Our target was the large ribosomal subunit protein bL25 from Bacteroidota, or possibly one domain of it: METVIINGTARTELGKKATRALREAGNVPCNLYGGEGNVNFYAPATEFKAIVYTSDFKTAEVNVGGKSYKAILKEIQFDAVTDAIKHLDFQQLVDGKAVKVSLPLHLKGTPKGAATGGKLEQTVKRLNVFAAPEHLRAAIELNVEDMDMGGIKRVKDIEVEGLELLHAPAIPVARVSVPRAAKEAAAAEAKKK

And here was our starting point, an 80-residue minibinder: GRERDRYNFDEIFDMWDEFMELLEEFLEDGDELSEEAYDAFEEFSDAVPSRNSAYYYRRMKQLMRKIEELVRRYRRRRRR

A model of the two together, with the target as the first chain:
């Protein structure tokens, strides 16, 4: 799992004028919450690109005032006109304290049904989970090699350690669809009887 | 502007949870989803991971309404 390192400076002035000055200098004001108190800091906007402009799940290591915090990004404010990052909120990761995150679902392997013309289709590409920080990972993996043509994998088929999946177990996440040509061939064979 | 200027991940997670609940309702009878339903759910699932702009947020809301209508049509057919 990738961790983005953010080297920030503690904020001593929090008013509207001070905030504008930080942004004009190319910084993004941020807040870090969920530990022993709020930490107000800022860093150059470029520090945040890797954690903001991604569909991957990443954590942050926020270095402020000689302390290091592990965190996750919780809120992004963009400027309505320029789309520049205006403000960020981070939640501190505290050992043993579970957090809610959305993790990508990655299908692994080639289904058996592909050899006979089936097409693997993924209907759910991310899952909401509740997990302690030590169990966070870049993605949830689901092996699909045992799927025959017409097969369906559901949330209940996902076996993960340390993650509480926050979705109903019957929800389909992937299927091997039957191509039209294969359906027509099967129908023709059945009619021979 | 017309773009959404705040992306709170708890709110996005709530929208995703709502989508997944609609998907579950579609499956209450154990039946296969129609191809139209699969296509709508796949498109919605593709839209949710993106943090790119108010366009994707509006698209998610549009897809939610489409899925709600598919669920209503499905329920009417199954009541007979």
């Amino acid at each position: 799992m990738e961790t983005v390192i953010i080297n920030g400076t503690a904020r001593t002035e929090l008013g509207k004028k001070a905030t504008r000055a930080l942004r004009e200098a190319g910084n993004v004001p941020c807040n870090l919450y969920g530990g022993e108190g709020n930490v107000n800091f800022y860093a150059p906007a470029t520090e945040f690109k890797a954690i903001v402009y991604t569909s991957d799940f990443k954590t942050a290591e926020v270095n402020v005032g000689g302390k290091s915090y592990k965190a996750i990004l919780k809120e992004i404010q963009f400027d309505a006109v320029t789309d520049a990052i205006k403000h960020l909120d981070f939640q501190q990761l505290v050992d043993g304290k579970a957090v809610k995150v959305s993790l990508p679902l990655h299908l692994k392997g080639t289904p058996k049904g592909a050899a006979t013309g089936g097409k693997l289709e993924q209907t759910v590409k991310r899952l909401n989970v509740f997990a302690a920080p030590e169990h966070l990972r870049a993605a949830i993996e689901l092996n699909v090699e045992d799927m025959d043509m017409g097969g369906i994998k559901r949330v209940k088929d996902i076996e993960v350690e340390g993650l509480e999946l926050l979705h109903a177990p019957a929800i389909p996440v992937a299927r091997v669809s039957v191509p039209r040509a294969a359906k027509e061939a099967a129908a023709a064979e059945a009619k021979k009887k | 502007g017309r773009e959404r200027d705040r992306y709170n991940f708890d709110e996005i997670f709530d929208m995703w949870d709502e989508f997944m609940e609609l998907l579950e309702e579609f499956l209450e009878d154990g039946d296969e989803l129609s191809e139209e339903a699969y296509d709508a759910f796949e498109e919605f699932s593709d839209a949710v991971p993106s943090r790119n702009s108010a366009y994707y947020y509006r698209r998610m809301k549009q897809l939610m309404r489409k899925i709600e209508e598919l669920v209503r049509r499905y329920r009417r057919r199954r009541r007979r």

All the structures and binding effects that follow came from computation, and none from measurement.

Let's begin with the site. The binder's short strand paired with the target strand running from K74 to F78. Its first helix lay across target K100 to S102 and N128, then continued toward H167, I171 and P172. Its second helix met target T123 to R126 and R175. Each mutant was built on the running best and compared with it, beginning with this design.

## Mutant 1: F9I

F9I is worth a look, because it was predicted to impair binding. At the start of the binder's first helix, F9 had rested against target L73, K74 and I76, with a backbone hydrogen bond to K74. With isoleucine, no reliable pose emerged, so any explanation is tentative, but a smaller, branched side chain may not have filled the ring's space. We kept the starting design.

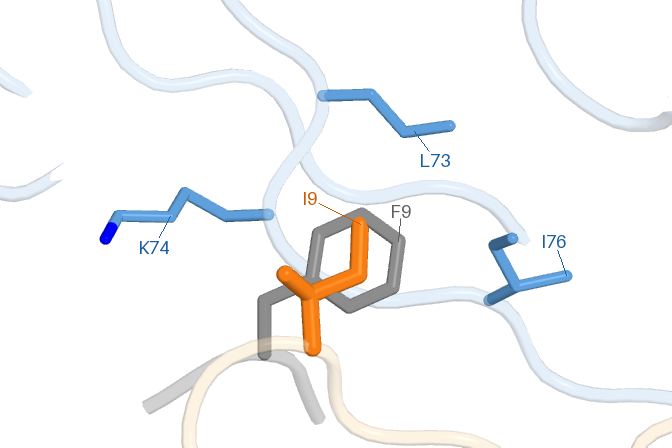
Binder F9I beside target L73, K74 and I76, with the old side chain gray, the new one orange and the target's residues blue. Throughout, dashed lines are the polar contacts of just the one model drawn; only those that persist from model to model count as bonds in the text.

## Mutant 2: Y7K

With Y7K, binding was expected to decrease relative to the running best. Binder Y7 had made a backbone hydrogen bond to target I76 and leaned on F78. The lysine mutant could not be placed with confidence. Perhaps a positive charge was unwelcome beside those hydrophobic residues. The swap was dropped.

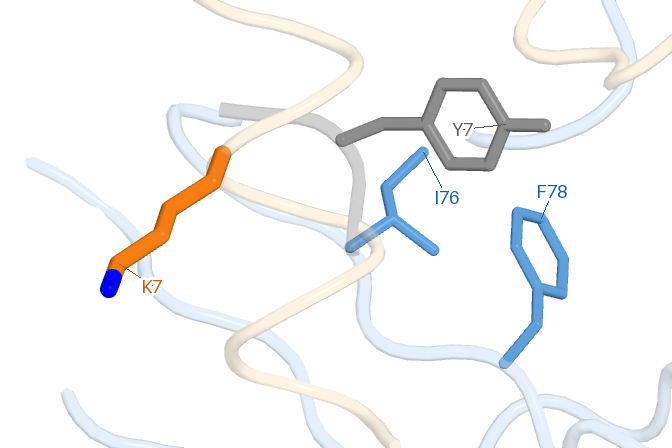
Binder Y7K near target I76 and F78, with the mutant laid onto the earlier pose.

## Mutant 3: F9L and L23E

For F9L together with L23E, the model expected binding to fall. This pair removed the binder's ring from target L73, K74 and I76, and put a charge where binder L23 had touched target P172. The pose was uncertain, and either swap could have been responsible. Neither was kept.

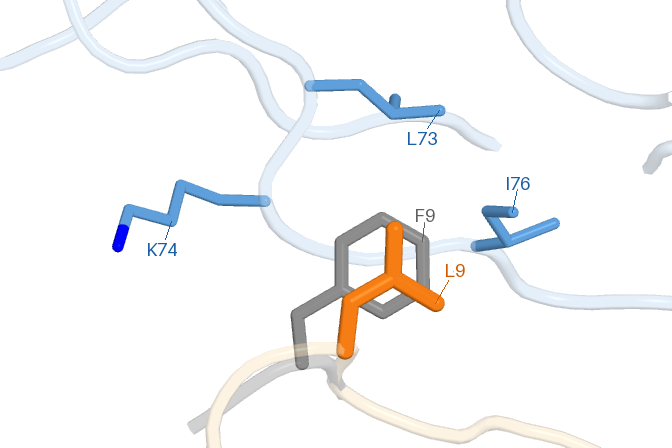
Binder F9L with target L73, K74 and I76.

## Mutant 4: F13M

If F13M were made, binding would be greatly improved, according to the prediction. In the binder's first helix, F13 had lain against target K100, V101, S102 and N128, with a hydrogen bond to N128 involving backbone. Methionine kept all of these, so the contacts alone did not explain the gain. One guess is that a flexible chain fitted this strand surface more comfortably than a rigid ring. This became the running best.

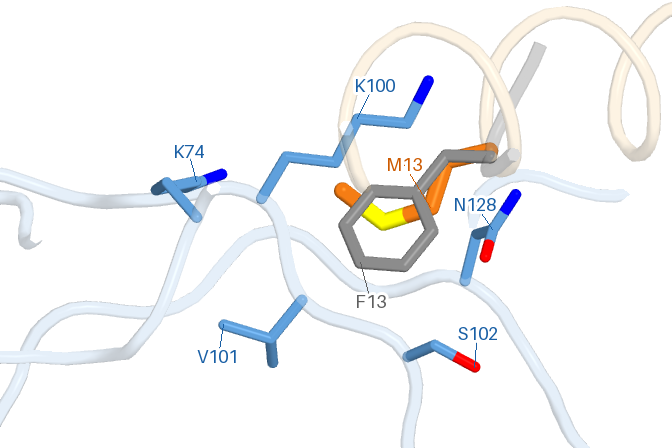
Binder F13M among target K74, K100, V101, S102 and N128.

## Mutant 5: S53Q

S53Q deserves a look, because it weakened predicted binding. The serine, in a binder loop, had only grazed target Y53. The longer glutamine reached that ring properly, but binder F41 lost its contact with target V124. The local gain may have cost a better fit elsewhere, and we kept serine.

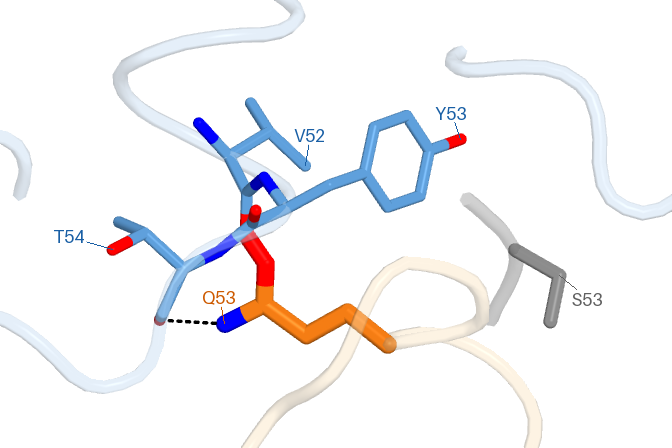
Binder S53Q near target V52, Y53 and T54, with the old binder laid onto the new pose.

## Mutant 6: M20A and Y57F

Once M20A and Y57F were introduced, binding was expected to drop below the running best. Binder M20 had spanned target V124, H167 and I171, whereas alanine reached only I171. In the third helix, binder Y57 had hydrogen-bonded to the backbone of target V52 and touched I76 and F78. Phenylalanine, lacking the hydroxyl, held no lasting contact.

The pose shifted, bringing binder W16 onto target V124 and binder Y38 onto target R175, apparently without making up the loss. We could not divide the blame, and both swaps were discarded.

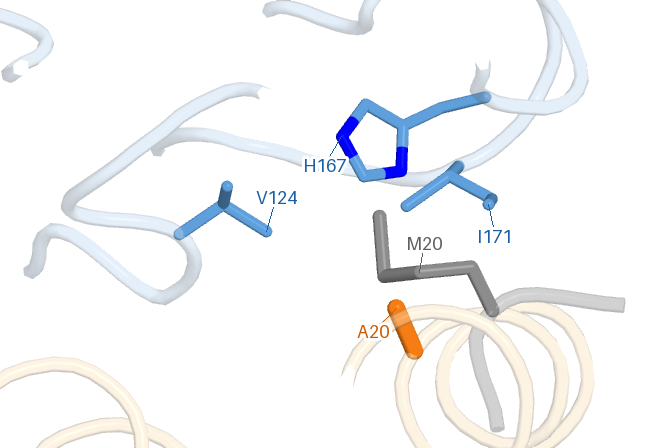
Binder M20A with target V124, H167 and I171.

## Mutant 7: N8K

For N8K, the model expected binding to fall sharply. Binder N8 had sat against target E75, at the end of the paired strand. You might imagine lysine forming a salt bridge there, but no trustworthy pose appeared. Possibly it was repelled by the target's neighboring K74, or asparagine suited the turn into the helix better. N8 stayed.

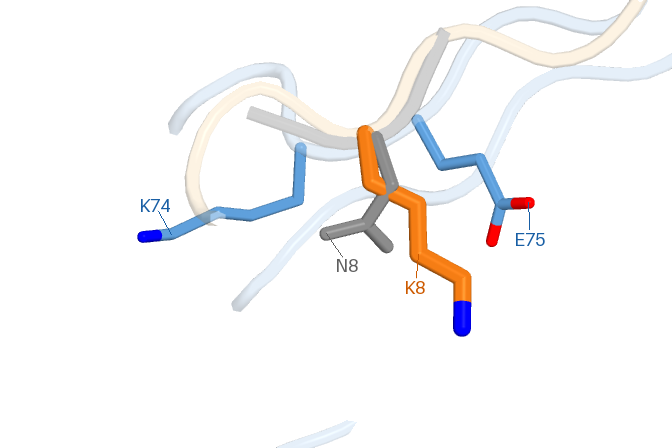
Binder N8K beside target K74 and E75.

## Mutant 8: N52P

Were N52P made, binding would probably be much stronger. In the loop after the binder's second helix, asparagine had just brushed target Y53. Proline settled against target V52 and I76, and the pose shifted. Binder L27 gained target A170, binder D31 made a hydrogen bond involving backbone to target R154, and binder E35 formed a salt bridge with target R175. Meanwhile, binder R6, Y7 and F41 lost their packing against target E75, F78 and V124, respectively.

Proline plausibly stiffened the loop while offering a nonpolar surface to two hydrophobic residues. It joined M13 in the running best.

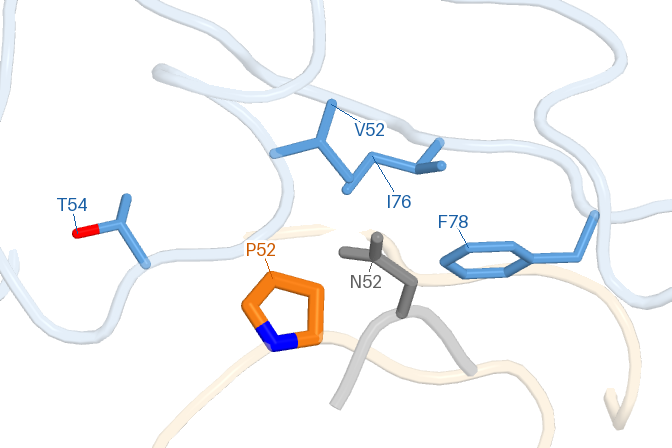
Binder N52P near target V52, T54, I76 and F78, with the old binder laid onto the new pose.

## Mutant 9: Y7I and R51P

Y7I with R51P is worth a look, because the pair badly impaired predicted binding. Binder I7 kept the backbone bond to target I76, while its packing moved from I76 to F78. In the loop, binder R51 had lain along target Y53 and T54, but proline hardly reached Y53.

Some contacts appeared elsewhere, yet binder E24, L27 and D31 let go of target A168, A170 and R154. Losing the long arginine may have mattered, though this mutant could not separate the swaps. We took neither.

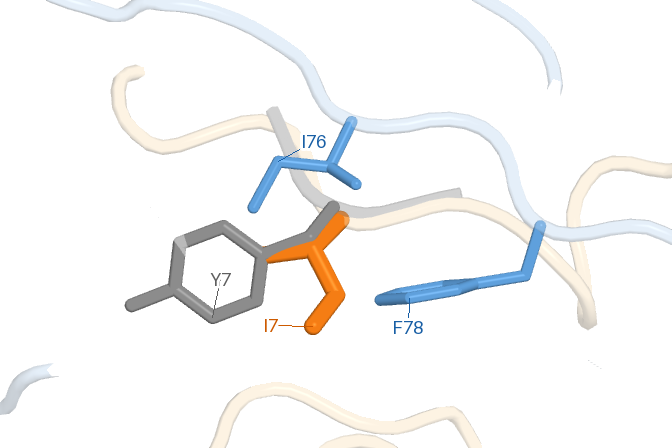
Binder Y7I with target I76 and F78.

## Mutant 10: D5P

With D5P, binding was expected to decrease relative to the running best. Binder D5 had a backbone hydrogen bond with target F78 and touched A80. Proline kept both and added packing against F78, but farther along, binder N8 lost a hydrogen bond to target E75. Proline's constrained backbone may have strained the strand pairing. The aspartate remained.

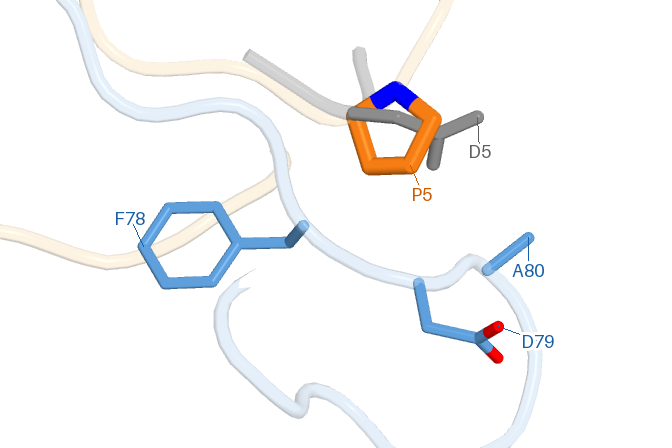
Binder D5P beside target F78, D79 and A80.

## Mutant 11: L23A

For L23A, the model expected a steep fall in binding. From the binder's first helix, L23 had covered target I171 and P172, while alanine made no consistent contact. Other contacts rearranged, including the loss of binder D31's bond to target R154. The simplest inference was that this hydrophobic patch needed a sizable nonpolar partner. We retained leucine.

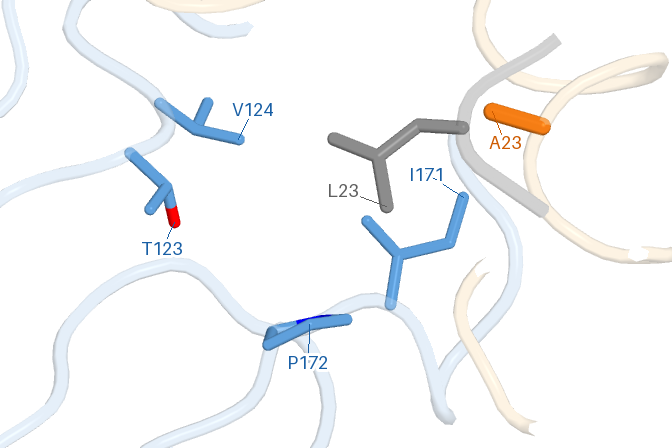
Binder L23A with target T123, V124, I171 and P172.

## Mutant 12: F9L

If F9L were made alone, binding would probably be severely compromised. Leucine preserved the binder's contacts with target L73 and K74, including the backbone bond, but no longer reached I76. Binder R6 also slipped off target Q77, and binder A54 off target F78. Taken with F9I, this suggested that hydrophobicity was not enough and that the ring's breadth mattered. F9 stayed.

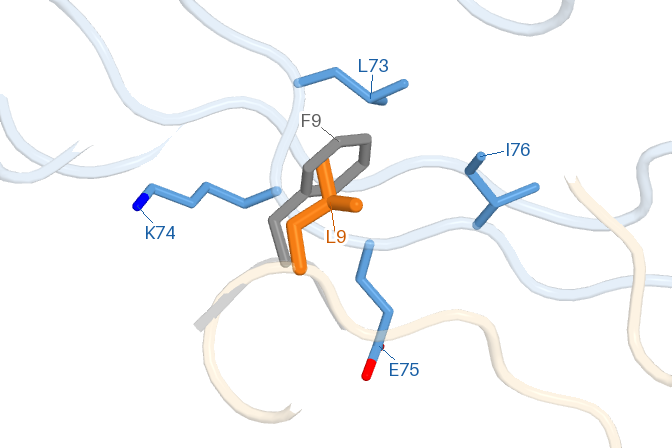
Binder F9L against target L73, K74, E75 and I76.

## Mutant 13: Y7F and D17E

Y7F with D17E merits a look, because predicted binding suffered heavily. Binder F7 retained the backbone bond to target I76 and moved its packing to F78. Binder E17 kept the aspartate's salt bridge to target K100 and hydrogen bond to N128, and pressed against N128 too.

Both swaps looked gentle locally, but binder W16, L23 and E35 lost contacts with target R126, I171 and R175. The longer acid might have nudged the helix, although neither swap was isolated. Both were left behind.

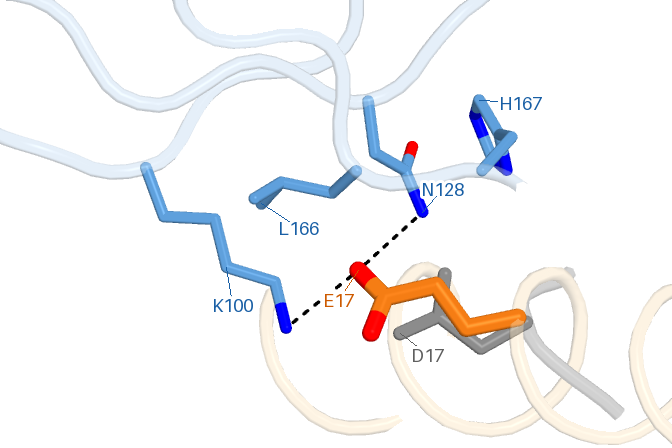
Binder D17E near target K100, N128, L166 and H167.

## Mutant 14: D17N

Once D17N was introduced, binding was expected to sink far below the running best. Asparagine is about the size of aspartate, but neutral. The binder lost both the salt bridge to target K100 and the hydrogen bond to N128, bonding to H167 instead. Binder L23 and E24 also left target I171 and A168.

The charge probably helped position this helix, although the previous mutant showed that keeping it was no guarantee. We kept D17.

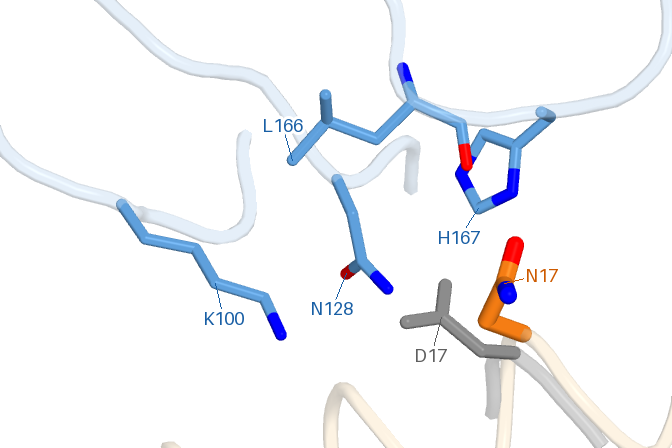
Binder D17N with target K100, N128, L166 and H167.

## Mutant 15: F41L and P49D

For F41L together with P49D, the model expected binding to rise. Both lay in the binder's second helix. F41 had scarcely met target T123, whereas leucine nestled against T123 and V124. P49 had by now no stable contact, whereas aspartate lay against target K125 and R126 and formed a salt bridge with R126.

Binder Y38 and S45 also engaged target T123 and the K125 backbone, while binder W16 traded target R126 for H167. An acid suited that basic stretch, and leucine may have fitted more snugly, but the credit belonged to the pair. Both entered the running best.

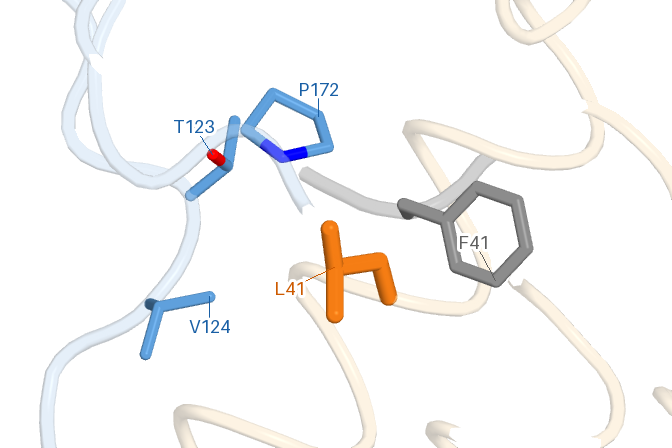
Binder F41L beside target T123, V124 and P172.

## Mutant 16: Y7I

If Y7I were made by itself, binding would probably be about unchanged. The binder's backbone bond to target I76 persisted, and isoleucine added a contact with F78. So the aromatic ring seemed dispensable here. That cast suspicion on R51P in the earlier pair, although the background had since changed. The running best kept Y7.

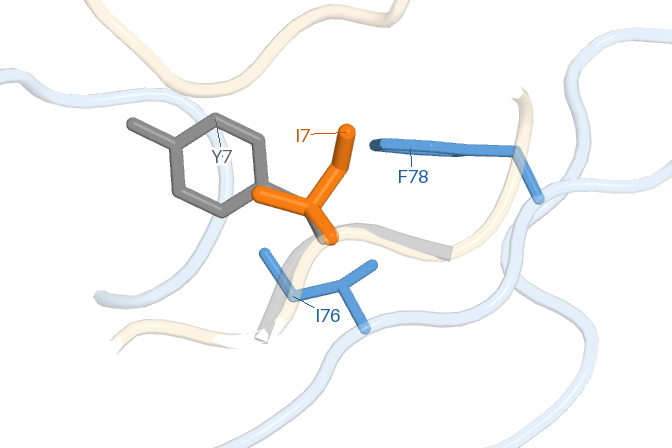
Binder Y7I beside target I76 and F78.

## Mutant 17: E24A

E24A is worth a look, because it left predicted binding roughly where it was. In the first helix, binder E24 had rested on target A168, while alanine only skimmed A168 and I171. Binder D49 picked up a hydrogen bond involving backbone to target S55. With no salt bridge to lose, the glutamate was probably contributing little. The swap was not carried forward.

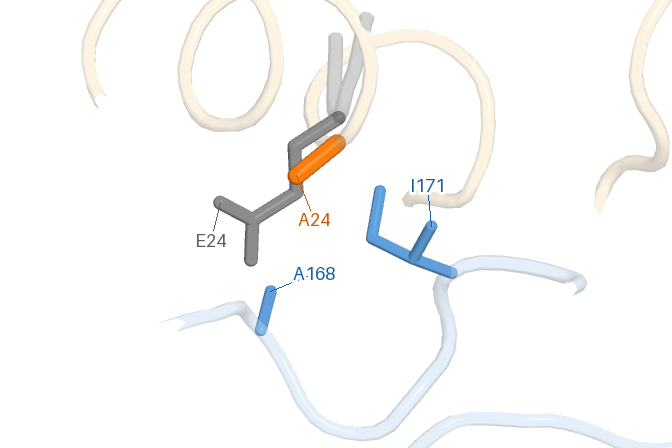
Binder E24A near target A168 and I171.

## What this target wanted

The best design overall was mutant 15, carrying F13M, F41L, P49D and N52P: GRERDRYNFDEIMDMWDEFMELLEEFLEDGDELSEEAYDALEEFSDAVDSRPSAYYYRRMKQLMRKIEELVRRYRRRRRR

Its interface was modelled with confidence, and its predicted binding was far better than at the start.

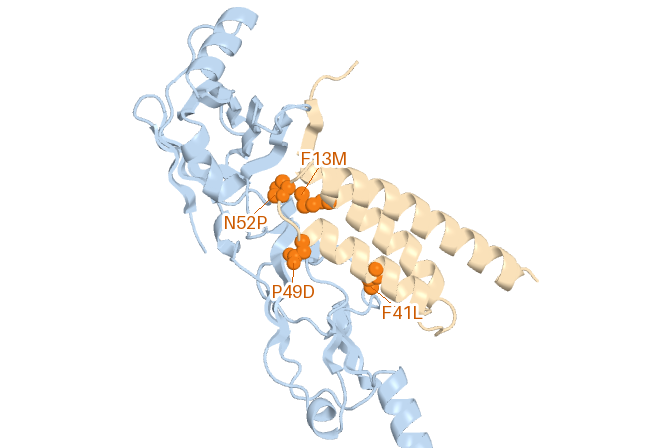
The whole final complex, with the target pale blue, the binder pale orange and the side chains that differ from the start as orange spheres.

So what should you take home? The predictions favored a binder strand paired with target K74 to F78, with asparagine at binder position 8 and phenylalanine at 9 covering target L73, K74 and I76. Along the first helix, they favored methionine at 13 against target K100 to S102, aspartate at 17 for target K100 and N128, and leucine at 23 on target I171. M20 also looked worth keeping, though it was changed only in a pair.

In the second helix, the predictions favored leucine at 41 together with aspartate at 49, facing target T123 to R126. In the following loop, they favored proline at 52 against target I76. Binder position 7 tolerated isoleucine, and 24 tolerated alanine.

They argued against lysine at binder positions 7 or 8, proline at 5, glutamine at 53, shrinking 9 or 23, and neutralizing 17. Above all, an extra contact beside a swap did not ensure better predicted binding, so check what happens across the whole interface.